Q: The starting design is a 94-residue minibinder against an SRPBCC domain-containing protein from Nocardioides.

Target: MDVTACIYSPDGALRLEPDEFLDAALLWWPDAVAVDVRRRIPRSRRVGVRIEAPGERPFQVRLSQDGTELVTDGDHVQQIWFAIWARSRVPYDAPGRLVLVTADASEAALLTPGMTPREVWAAWRGQSEEWQRFARGWLAGTLAG

Starting binder: LSIAEMVRRLINRIYKNLIEEDGDEEAVKIIAEARKKVEKVVEKEEKGEIEEEEAEEKAAPILKGILSRIDPNDGSIAFVDIVFLNLLLQMLLQ

Structure prediction before any mutation:
Amino acid sequence: MDVTACIYSPDGALRLEPDEFLDAALLWWPDAVAVDVRRRIPRSRRVGVRIEAPGERPFQVRLSQDGTELVTDGDHVQQIWFAIWARSRVPYDAPGRLVLVTADASEAALLTPGMTPREVWAAWRGQSEEWQRFARGWLAGTLAG
Amino acid sequence: LSIAEMVRRLINRIYKNLIEEDGDEEAVKIIAEARKKVEKVVEKEEKGEIEEEEAEEKAAPILKGILSRIDPNDGSIAFVDIVFLNLLLQMLLQ
């Protein structure tokens, strides 16, 4: 699995229990099967699903051990639906932001409630000055303490 | 806060988290090696032996070394720290 994108909340808005994650993912992707990666190394333990829908490349979605990070190896279209699903795991009116970002941080989108696929696509198409400003502030705040 | 100092702080944060959480032994080794290198770079800059630009030039390959050896897929390092390593590298390579 080569991670292509992840979702994280700098504001702590995303925190899923393993069963909560599995229930939501299996409902969203009817062709999904649960996977368990605990046997690789103890601290890399992640709960995940593998999705093998007809006519599309198989891919995975995984939750970090602490429930605050979601990752996928999906293609561009799969990432868009991954983002919409992930944003729906946070209450519509919750304070805080979700960030969809590539593993190398070359592309990112800030996710807002109720985004359509077109809106995610428009936000995703490349790094922006807004993303760069946000990311520098996020990094500086994290490292100041 | 210089970019080299930010690199030092990020590497130290990753190292501390790995040790406190009894993290993956290979990741600990990789980060410990990077930590040793960046401490020397920042020490030289603090002593005035190299300028800020040279410290940045020396910090970039340290970040590249971490990113080439850590598997972002196995969860040995938090994904947000992978993002931060890449952001710092981008800032150094402007």
């Amino acid at each position: 699995m080569d991670v292509t994108a992840c979702i994280y909340s700098p504001d702590g808005a995303l925190r899923l229990e393993p069963d909560e994650f599995l229930d939501a993912a299996l409902l969203w992707w009817p062709d999904a099967v649960a996977v368990d990666v605990r046997r690789r190394i103890p601290r890399s333990r992640r709960v995940g699903v593998r999705i093998e829908a007809p006519g599309e490349r198989p891919f995975q979605v995984r939750l970090s051990q602490d429930g605050t990070e979601l990752v996928t190896d999906g293609d561009h279209v799969q990432q868009i639906w991954f983002a919409i699903w992930a944003r729906s795991r946070v209450p519509y009116d919750a304070p805080g932001r979700l960030v969809l970002v590539t593993a190398d941080a070359s592309e990112a989108a800030l996710l807002t409630p109720g985004m359509t696929p077109r809106e995610v696509w428009a936000a995703w198409r490349g790094q922006s000055e807004e993303w760069q400003r946000f990311a520098r502030g996020w990094l500086a705040g994290t490292l100041a303490g | 806060l210089s970019i080299a100092e930010m690199v030092r702080r990020l590497i130290n944060r990753i190292y501390k988290n790995l040790i406190e959480e009894d993290g993956d032994e290979e990741a600990v080794k990789i980060i410990a090696e990077a930590r040793k290198k960046v401490e020397k770079v920042v020490e030289k800059e603090e002593k005035g032996e190299i300028e800020e630009e040279e410290a940045e030039e020396k910090a970039a390959p340290i970040l590249k070394g971490i990113l080439s050896r850590i598997d972002p897929n196995d969860g040995s390092i938090a994904f947000v720290d992978i993002v931060f390593l890449n952001l710092l590298l981008q800032m150094l390579l402007q």

How does it sit?

A: The structures and binding changes here all come from computation, not measurement. The binder's helix 4 supplies most of the interface. Its Phe79, Val80 and Val83 rest on target strands, while its Phe84, Leu87, Leu88 and Met91 meet the target helix around Leu139. Binder helix 1 touches target Leu143 and Arg43.

Q: With F84R+N86L, is binding tightened or loosened?

A: Greatly loosened, the prediction says. Binder Phe84 lies against target Trp138, Leu139 and Thr142, and binder Asn86 against target Asp104, but the variant cannot be placed reliably. A charge on that hydrophobic patch is a plausible cause, though either substitution could be responsible.

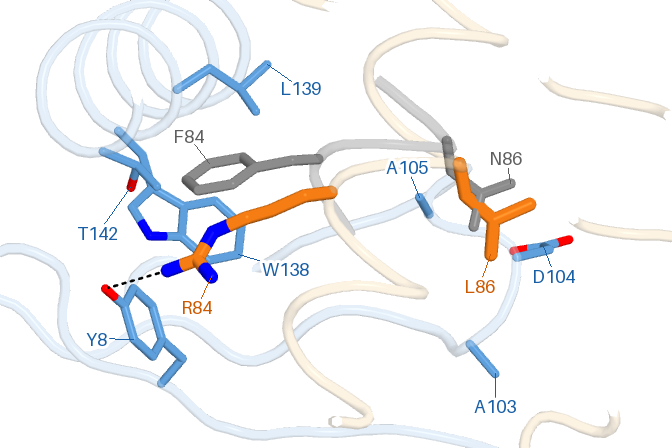
F84R+N86L near target Asp104, Trp138 and Leu139, with old side chains gray, new ones orange and target residues blue. Each close-up shows one of several predicted models, with close polar atoms joined by dashes; the text counts only contacts that most of the models share.

Q: Is it correct to say that A78S+F84L outperforms the start?

A: Correct; it is predicted to, and both substitutions carry forward. Binder loop position 78 only grazes target Glu69 either way. Leu84 keeps target Trp138 and Leu139 and gives up Thr142, while binder Val83 gains target Trp138 and binder Asp24 pairs with target Arg40. A smaller hydrophobic side chain may let the helix settle better.

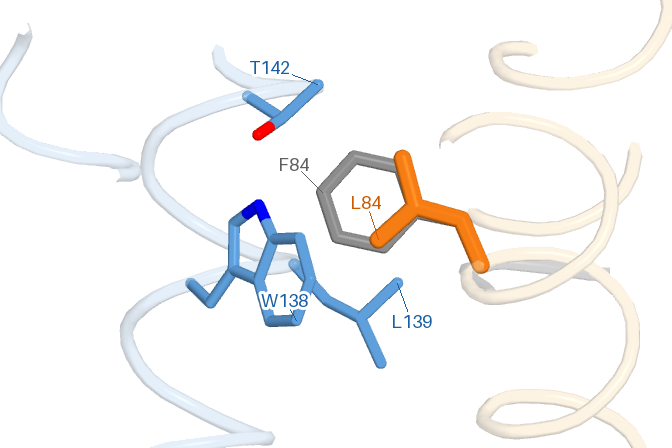
F84L beside target Trp138, Leu139 and Thr142.

Q: Assuming V80H+Q90L were built, would it beat the best design so far?

A: Probably not; it is expected to fall far short. Binder His80 still meets target Tyr8 and Glu69, but Leu90 cannot make glutamine's hydrogen bonds to the target backbone at Asp104 and Ala105. Binder Phe79 also loses target Cys6 and Ala103. Either loss could matter.

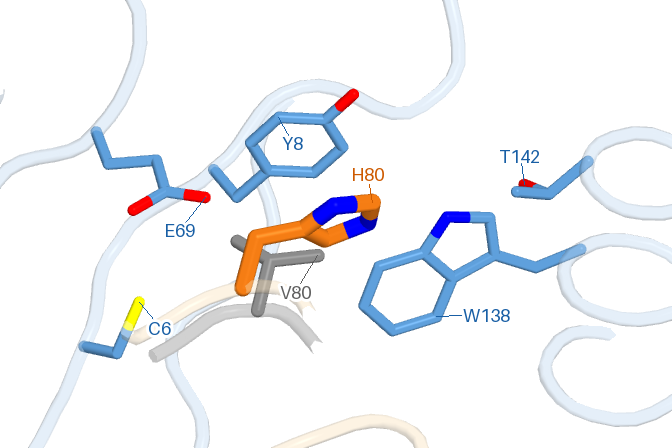
V80H beside target Tyr8, Glu69 and Trp138.

Q: Does G75F+F79Y+L87W tighten or loosen binding?

A: It loosens it sharply, as modelled. Binder loop position 75 stays marginal. Tyr79 loses target Cys6, Ala103 and a backbone hydrogen bond to Glu69, and Trp87 loses target Trp138. Helix 1 also loses contacts with target Leu143. The larger side chains may fit poorly.

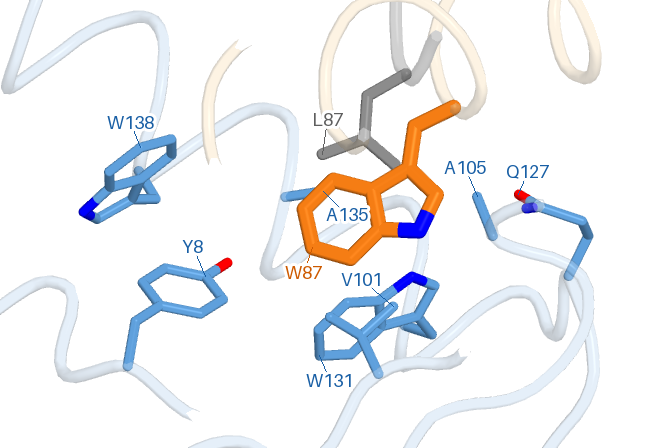
L87W among target Ala105, Trp131, Ala135 and Trp138.

Q: Does F79L+Q90E outperform the best design so far?

A: No; it is predicted to underperform badly, with no dependable binding arrangement. Leucine replaces the binder ring covering target Val3, Cys6, Val71 and Ala103, and glutamate puts a charge where binder Gln90 bonds to the target backbone. Their effects cannot be separated.

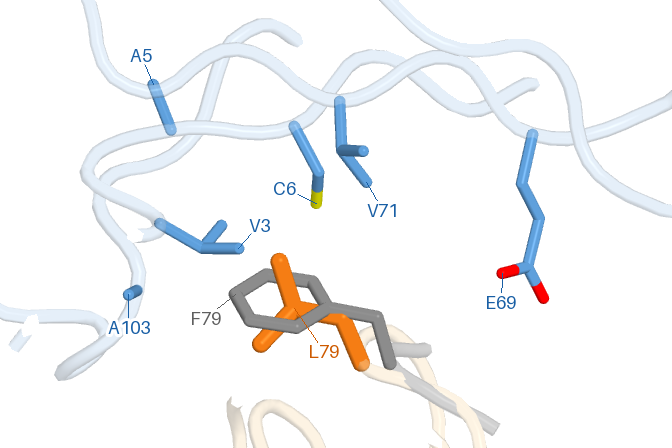
F79L beside target Val3, Cys6, Val71 and Ala103.

Q: If N17Q+E21D were built, would it bind better?

A: Probably not; the prediction has them even, so neither substitution stays. In binder helix 1, position 17 has no lasting contact either way. The shorter Asp21 only brushes target Arg43, where glutamate rests against it, and binder Asp24 loses its salt bridge to target Arg40, at no evident cost.

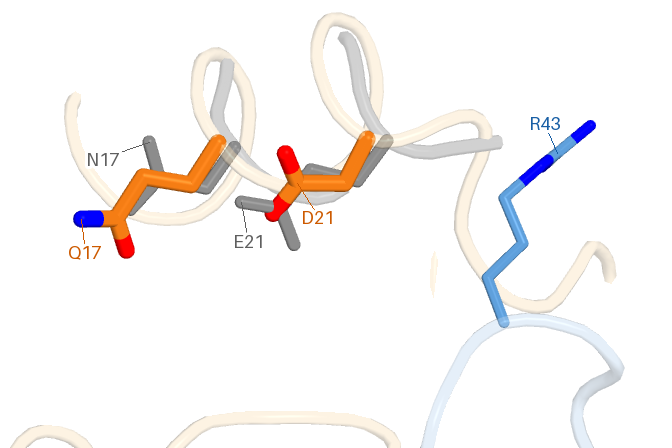
N17Q+E21D near target Arg43.

Q: With E21D+L87K, is binding tighter or looser?

A: Much looser, by the look of the prediction. Binder Asp21 gains a salt bridge to target Arg43, but Lys87 loses target Trp131 and Trp138, keeping Ala105 and Ala135. Since E21D appears tolerated in the previous round, the likelier cause is lysine's charge in a hydrophobic pocket.

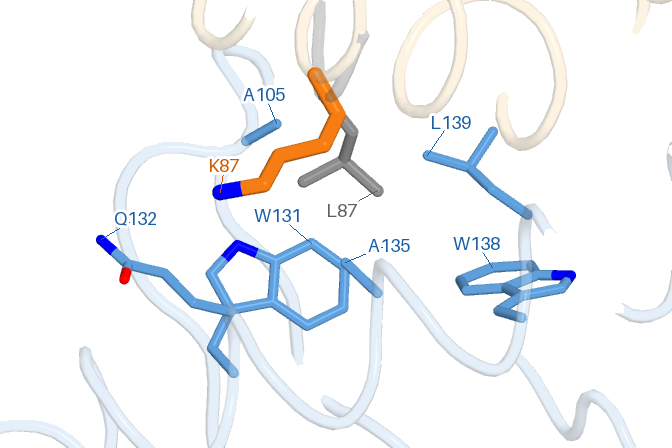
L87K among target Ala105, Trp131, Ala135 and Trp138.

Q: Is it correct that G75S+F79Y+V80I outperforms the best design so far?

A: No; its computed binding is weaker. Binder Ser75 only skims the target, and Ile80 adds target Trp138. Tyr79 picks up target Arg46 but again loses Cys6 and Ala103, suggesting that its hydroxyl suits this nonpolar patch poorly.

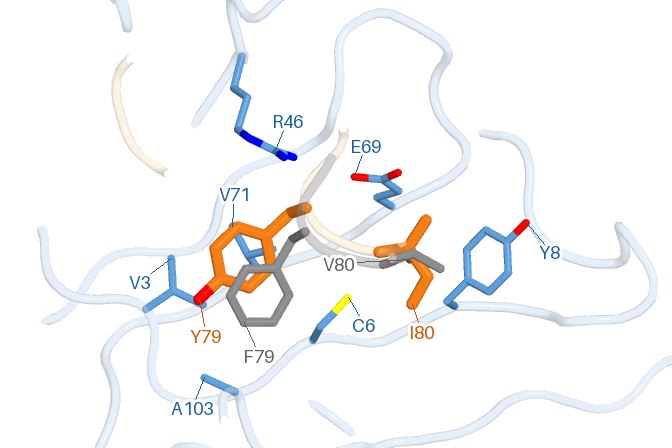
F79Y+V80I beside target Val3, Cys6, Tyr8, Arg46 and Val71.

Q: Would L84N+L87R, if built, beat the best design so far?

A: Probably not; it is predicted to fall far short, and no convincing complex emerges. Both binder leucines lie against the target helix around Trp138, so a polar amide and a charge presumably spoil that hydrophobic packing.

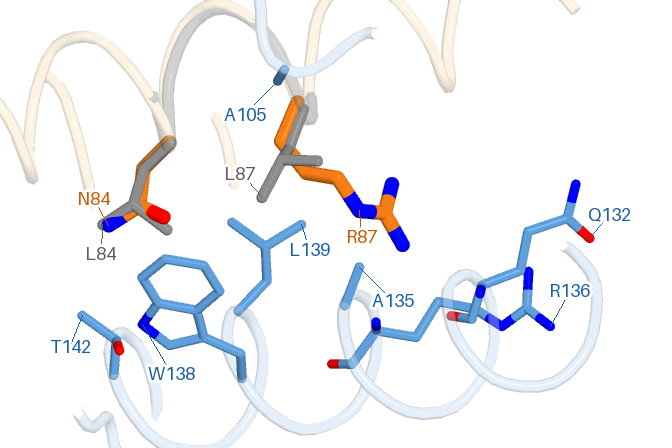
L84N+L87R laid onto the earlier design's pose, near target Ala135, Trp138 and Leu139.

Q: Is binding tightened or loosened with E21Y+L87F?

A: Loosened a great deal, in the model. Binder Tyr21 still lies against target Arg43. Phe87 trades target Ala105 and Trp138 for Gln132 and Leu139, and binder Gln90 loses its bond to target Ala105. Shape, as well as hydrophobicity, may matter at position 87.

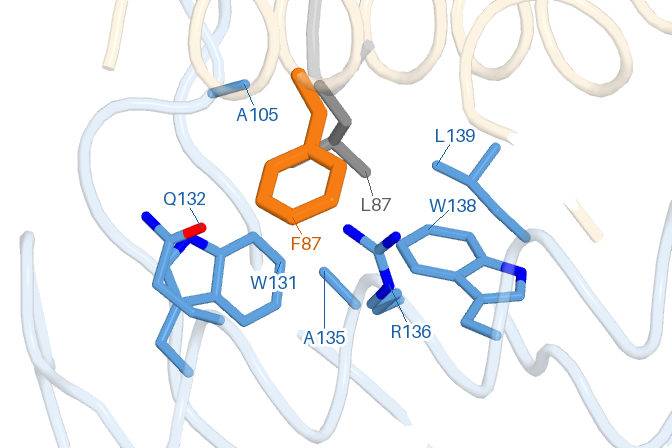
L87F among target Trp131, Gln132, Ala135 and Leu139.

Q: Is it fair to say that L10F+L87E outperforms the best design so far?

A: No; predicted binding is far weaker, and the variant's placement is uncertain. Glutamate would bring a charge into binder Leu87's nonpolar pocket, which is probably costly. Enlarging binder Leu10, which touches target Leu143, may contribute.

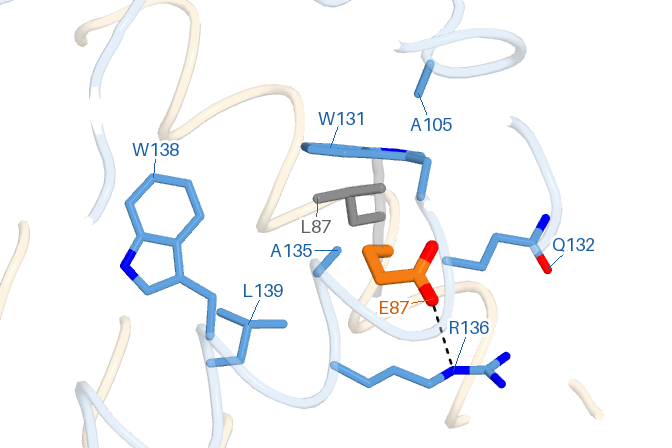
L87E among target Ala105, Trp131, Ala135 and Trp138.

Q: Assuming M6W+R9L were built, would it come out ahead?

A: Probably not; it is expected to trail by a wide margin. In binder helix 1, Trp6 reaches target Leu139 and Ala140 as well as Leu143. Leu9 still touches target Leu143 but loses arginine's hydrogen bond to its backbone. That loss, or tryptophan's bulk, may outweigh the added contact.

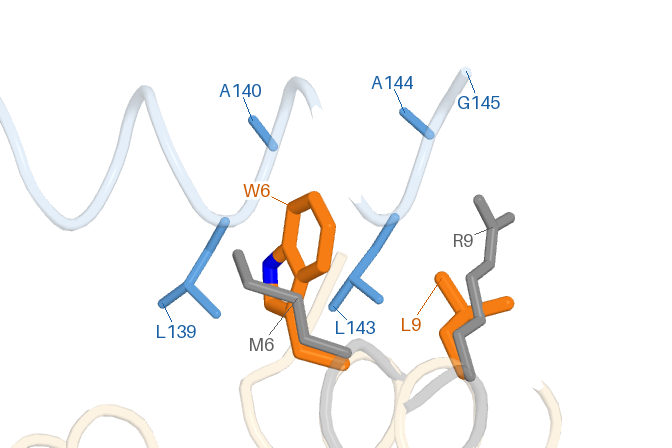
M6W+R9L beside target Leu139, Ala140 and Leu143.

Q: Does R13Q+D74N tighten or loosen binding?

A: Seemingly neither, as computed, so neither substitution is kept. Binder Gln13 only grazes target Thr142, where arginine packs. In the binder's loop, Asn74 gives up aspartate's contacts with target Arg39, Arg40 and Ile41, including a salt bridge. These interactions appear dispensable.

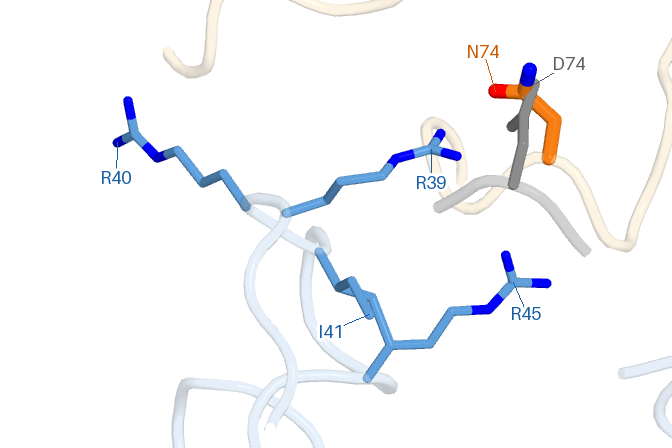
D74N near target Arg39, Arg40 and Ile41.

Q: Is it correct that D22E+F79V outperforms the best design so far?

A: Correct; predicted binding improves, and both carry forward. Binder loop residue 22 goes from no stable contact to brushing target Arg40. Val79 keeps target Val3, Cys6 and Val71 but loses Ala103 and the backbone bond to Glu69, while binder Arg9 gains a bond to target Ala144. Compact, branched valine may suit these strands, though its effect is not isolated.

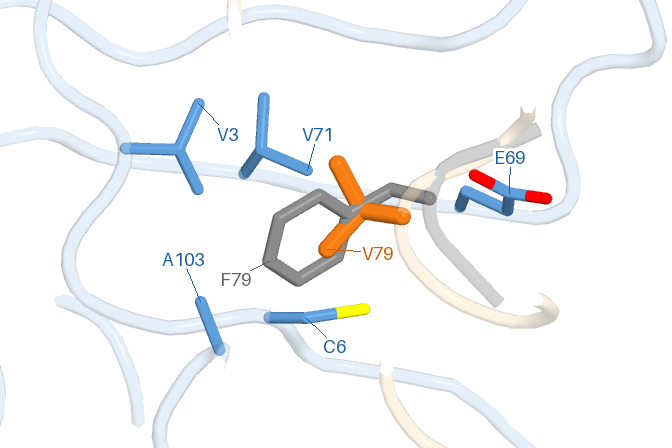
F79V beside target Val3, Cys6 and Val71.

Q: If A4P+R9N+E21D were built, would it beat that design?

A: Most likely, yes, by the prediction, and all three are kept. Binder position 4 stays clear of the target. Asn9 retains the hydrogen bond to target Leu143's backbone, but loses arginine's packing there and its bond to Ala144. Asp21, where glutamate makes only glancing contact, meets target Ile41 and forms a salt bridge with Arg43. That pairing may help, though earlier rounds containing E21D show no gain.

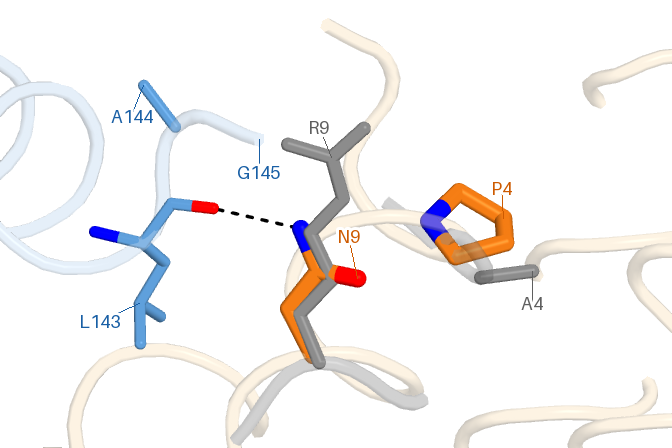
A4P+R9N with target Leu143, Ala144 and Gly145.

Q: With P61V+D74S, is binding tightened or loosened?

A: Seemingly neither in the model, so the best design so far stands. Binder position 61, in helix 3, has no lasting target contact. Ser74 keeps the hydrogen bond to target Arg39, which uses the binder's backbone and so need not depend on aspartate.

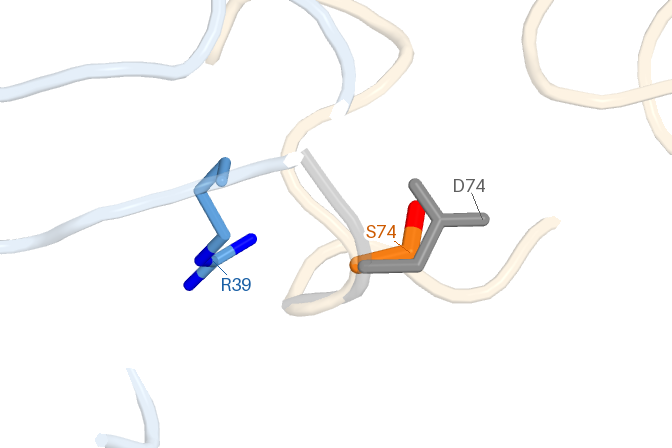
D74S beside target Arg39.

Q: Which design is best overall?

A: The one carrying A4P+R9N+E21D+D22E+A78S+F79V+F84L. It is predicted to bind far better than the start, with a confidently modelled interface.

Final binder: LSIPEMVRNLINRIYKNLIEDEGDEEAVKIIAEARKKVEKVVEKEEKGEIEEEEAEEKAAPILKGILSRIDPNDGSISVVDIVLLNLLLQMLLQ

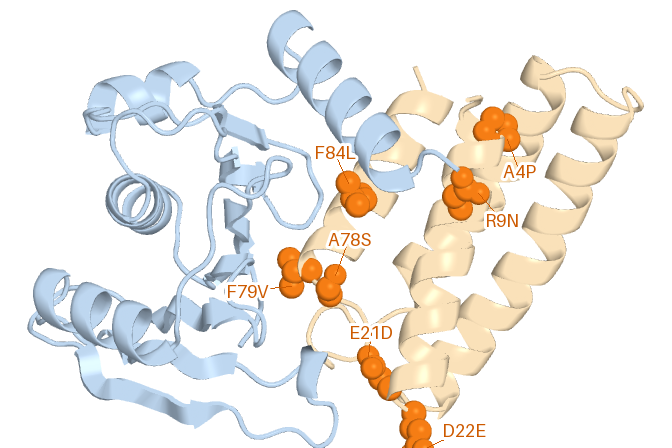
The final complex, with the target pale blue, the binder pale orange and side chains that differ from the start as orange spheres.

Q: What does this target want from a binder?

A: The predictions favor modestly sized aliphatic side chains on binder helix 4: valine at 79 against target Val3, Cys6 and Val71, valines at 80 and 83 beside target Tyr8 and Val101, and leucines at 84 and 87 against target Trp138 and Leu139. Around that core they favor polar partners: binder Gln90 and Asn9 bonding to the target backbone at Ala105 and Leu143, and binder Asp21 pairing with target Arg43. Binder positions 13, 17, 61 and 74 seem tolerant.

Since every round combines substitutions, each preference is an inference. The predictions argue against charged or polar residues at binder positions 84 and 87, aromatic rings at 87, tyrosine at 79, and giving up the hydrogen-bond donors at 9 and 90.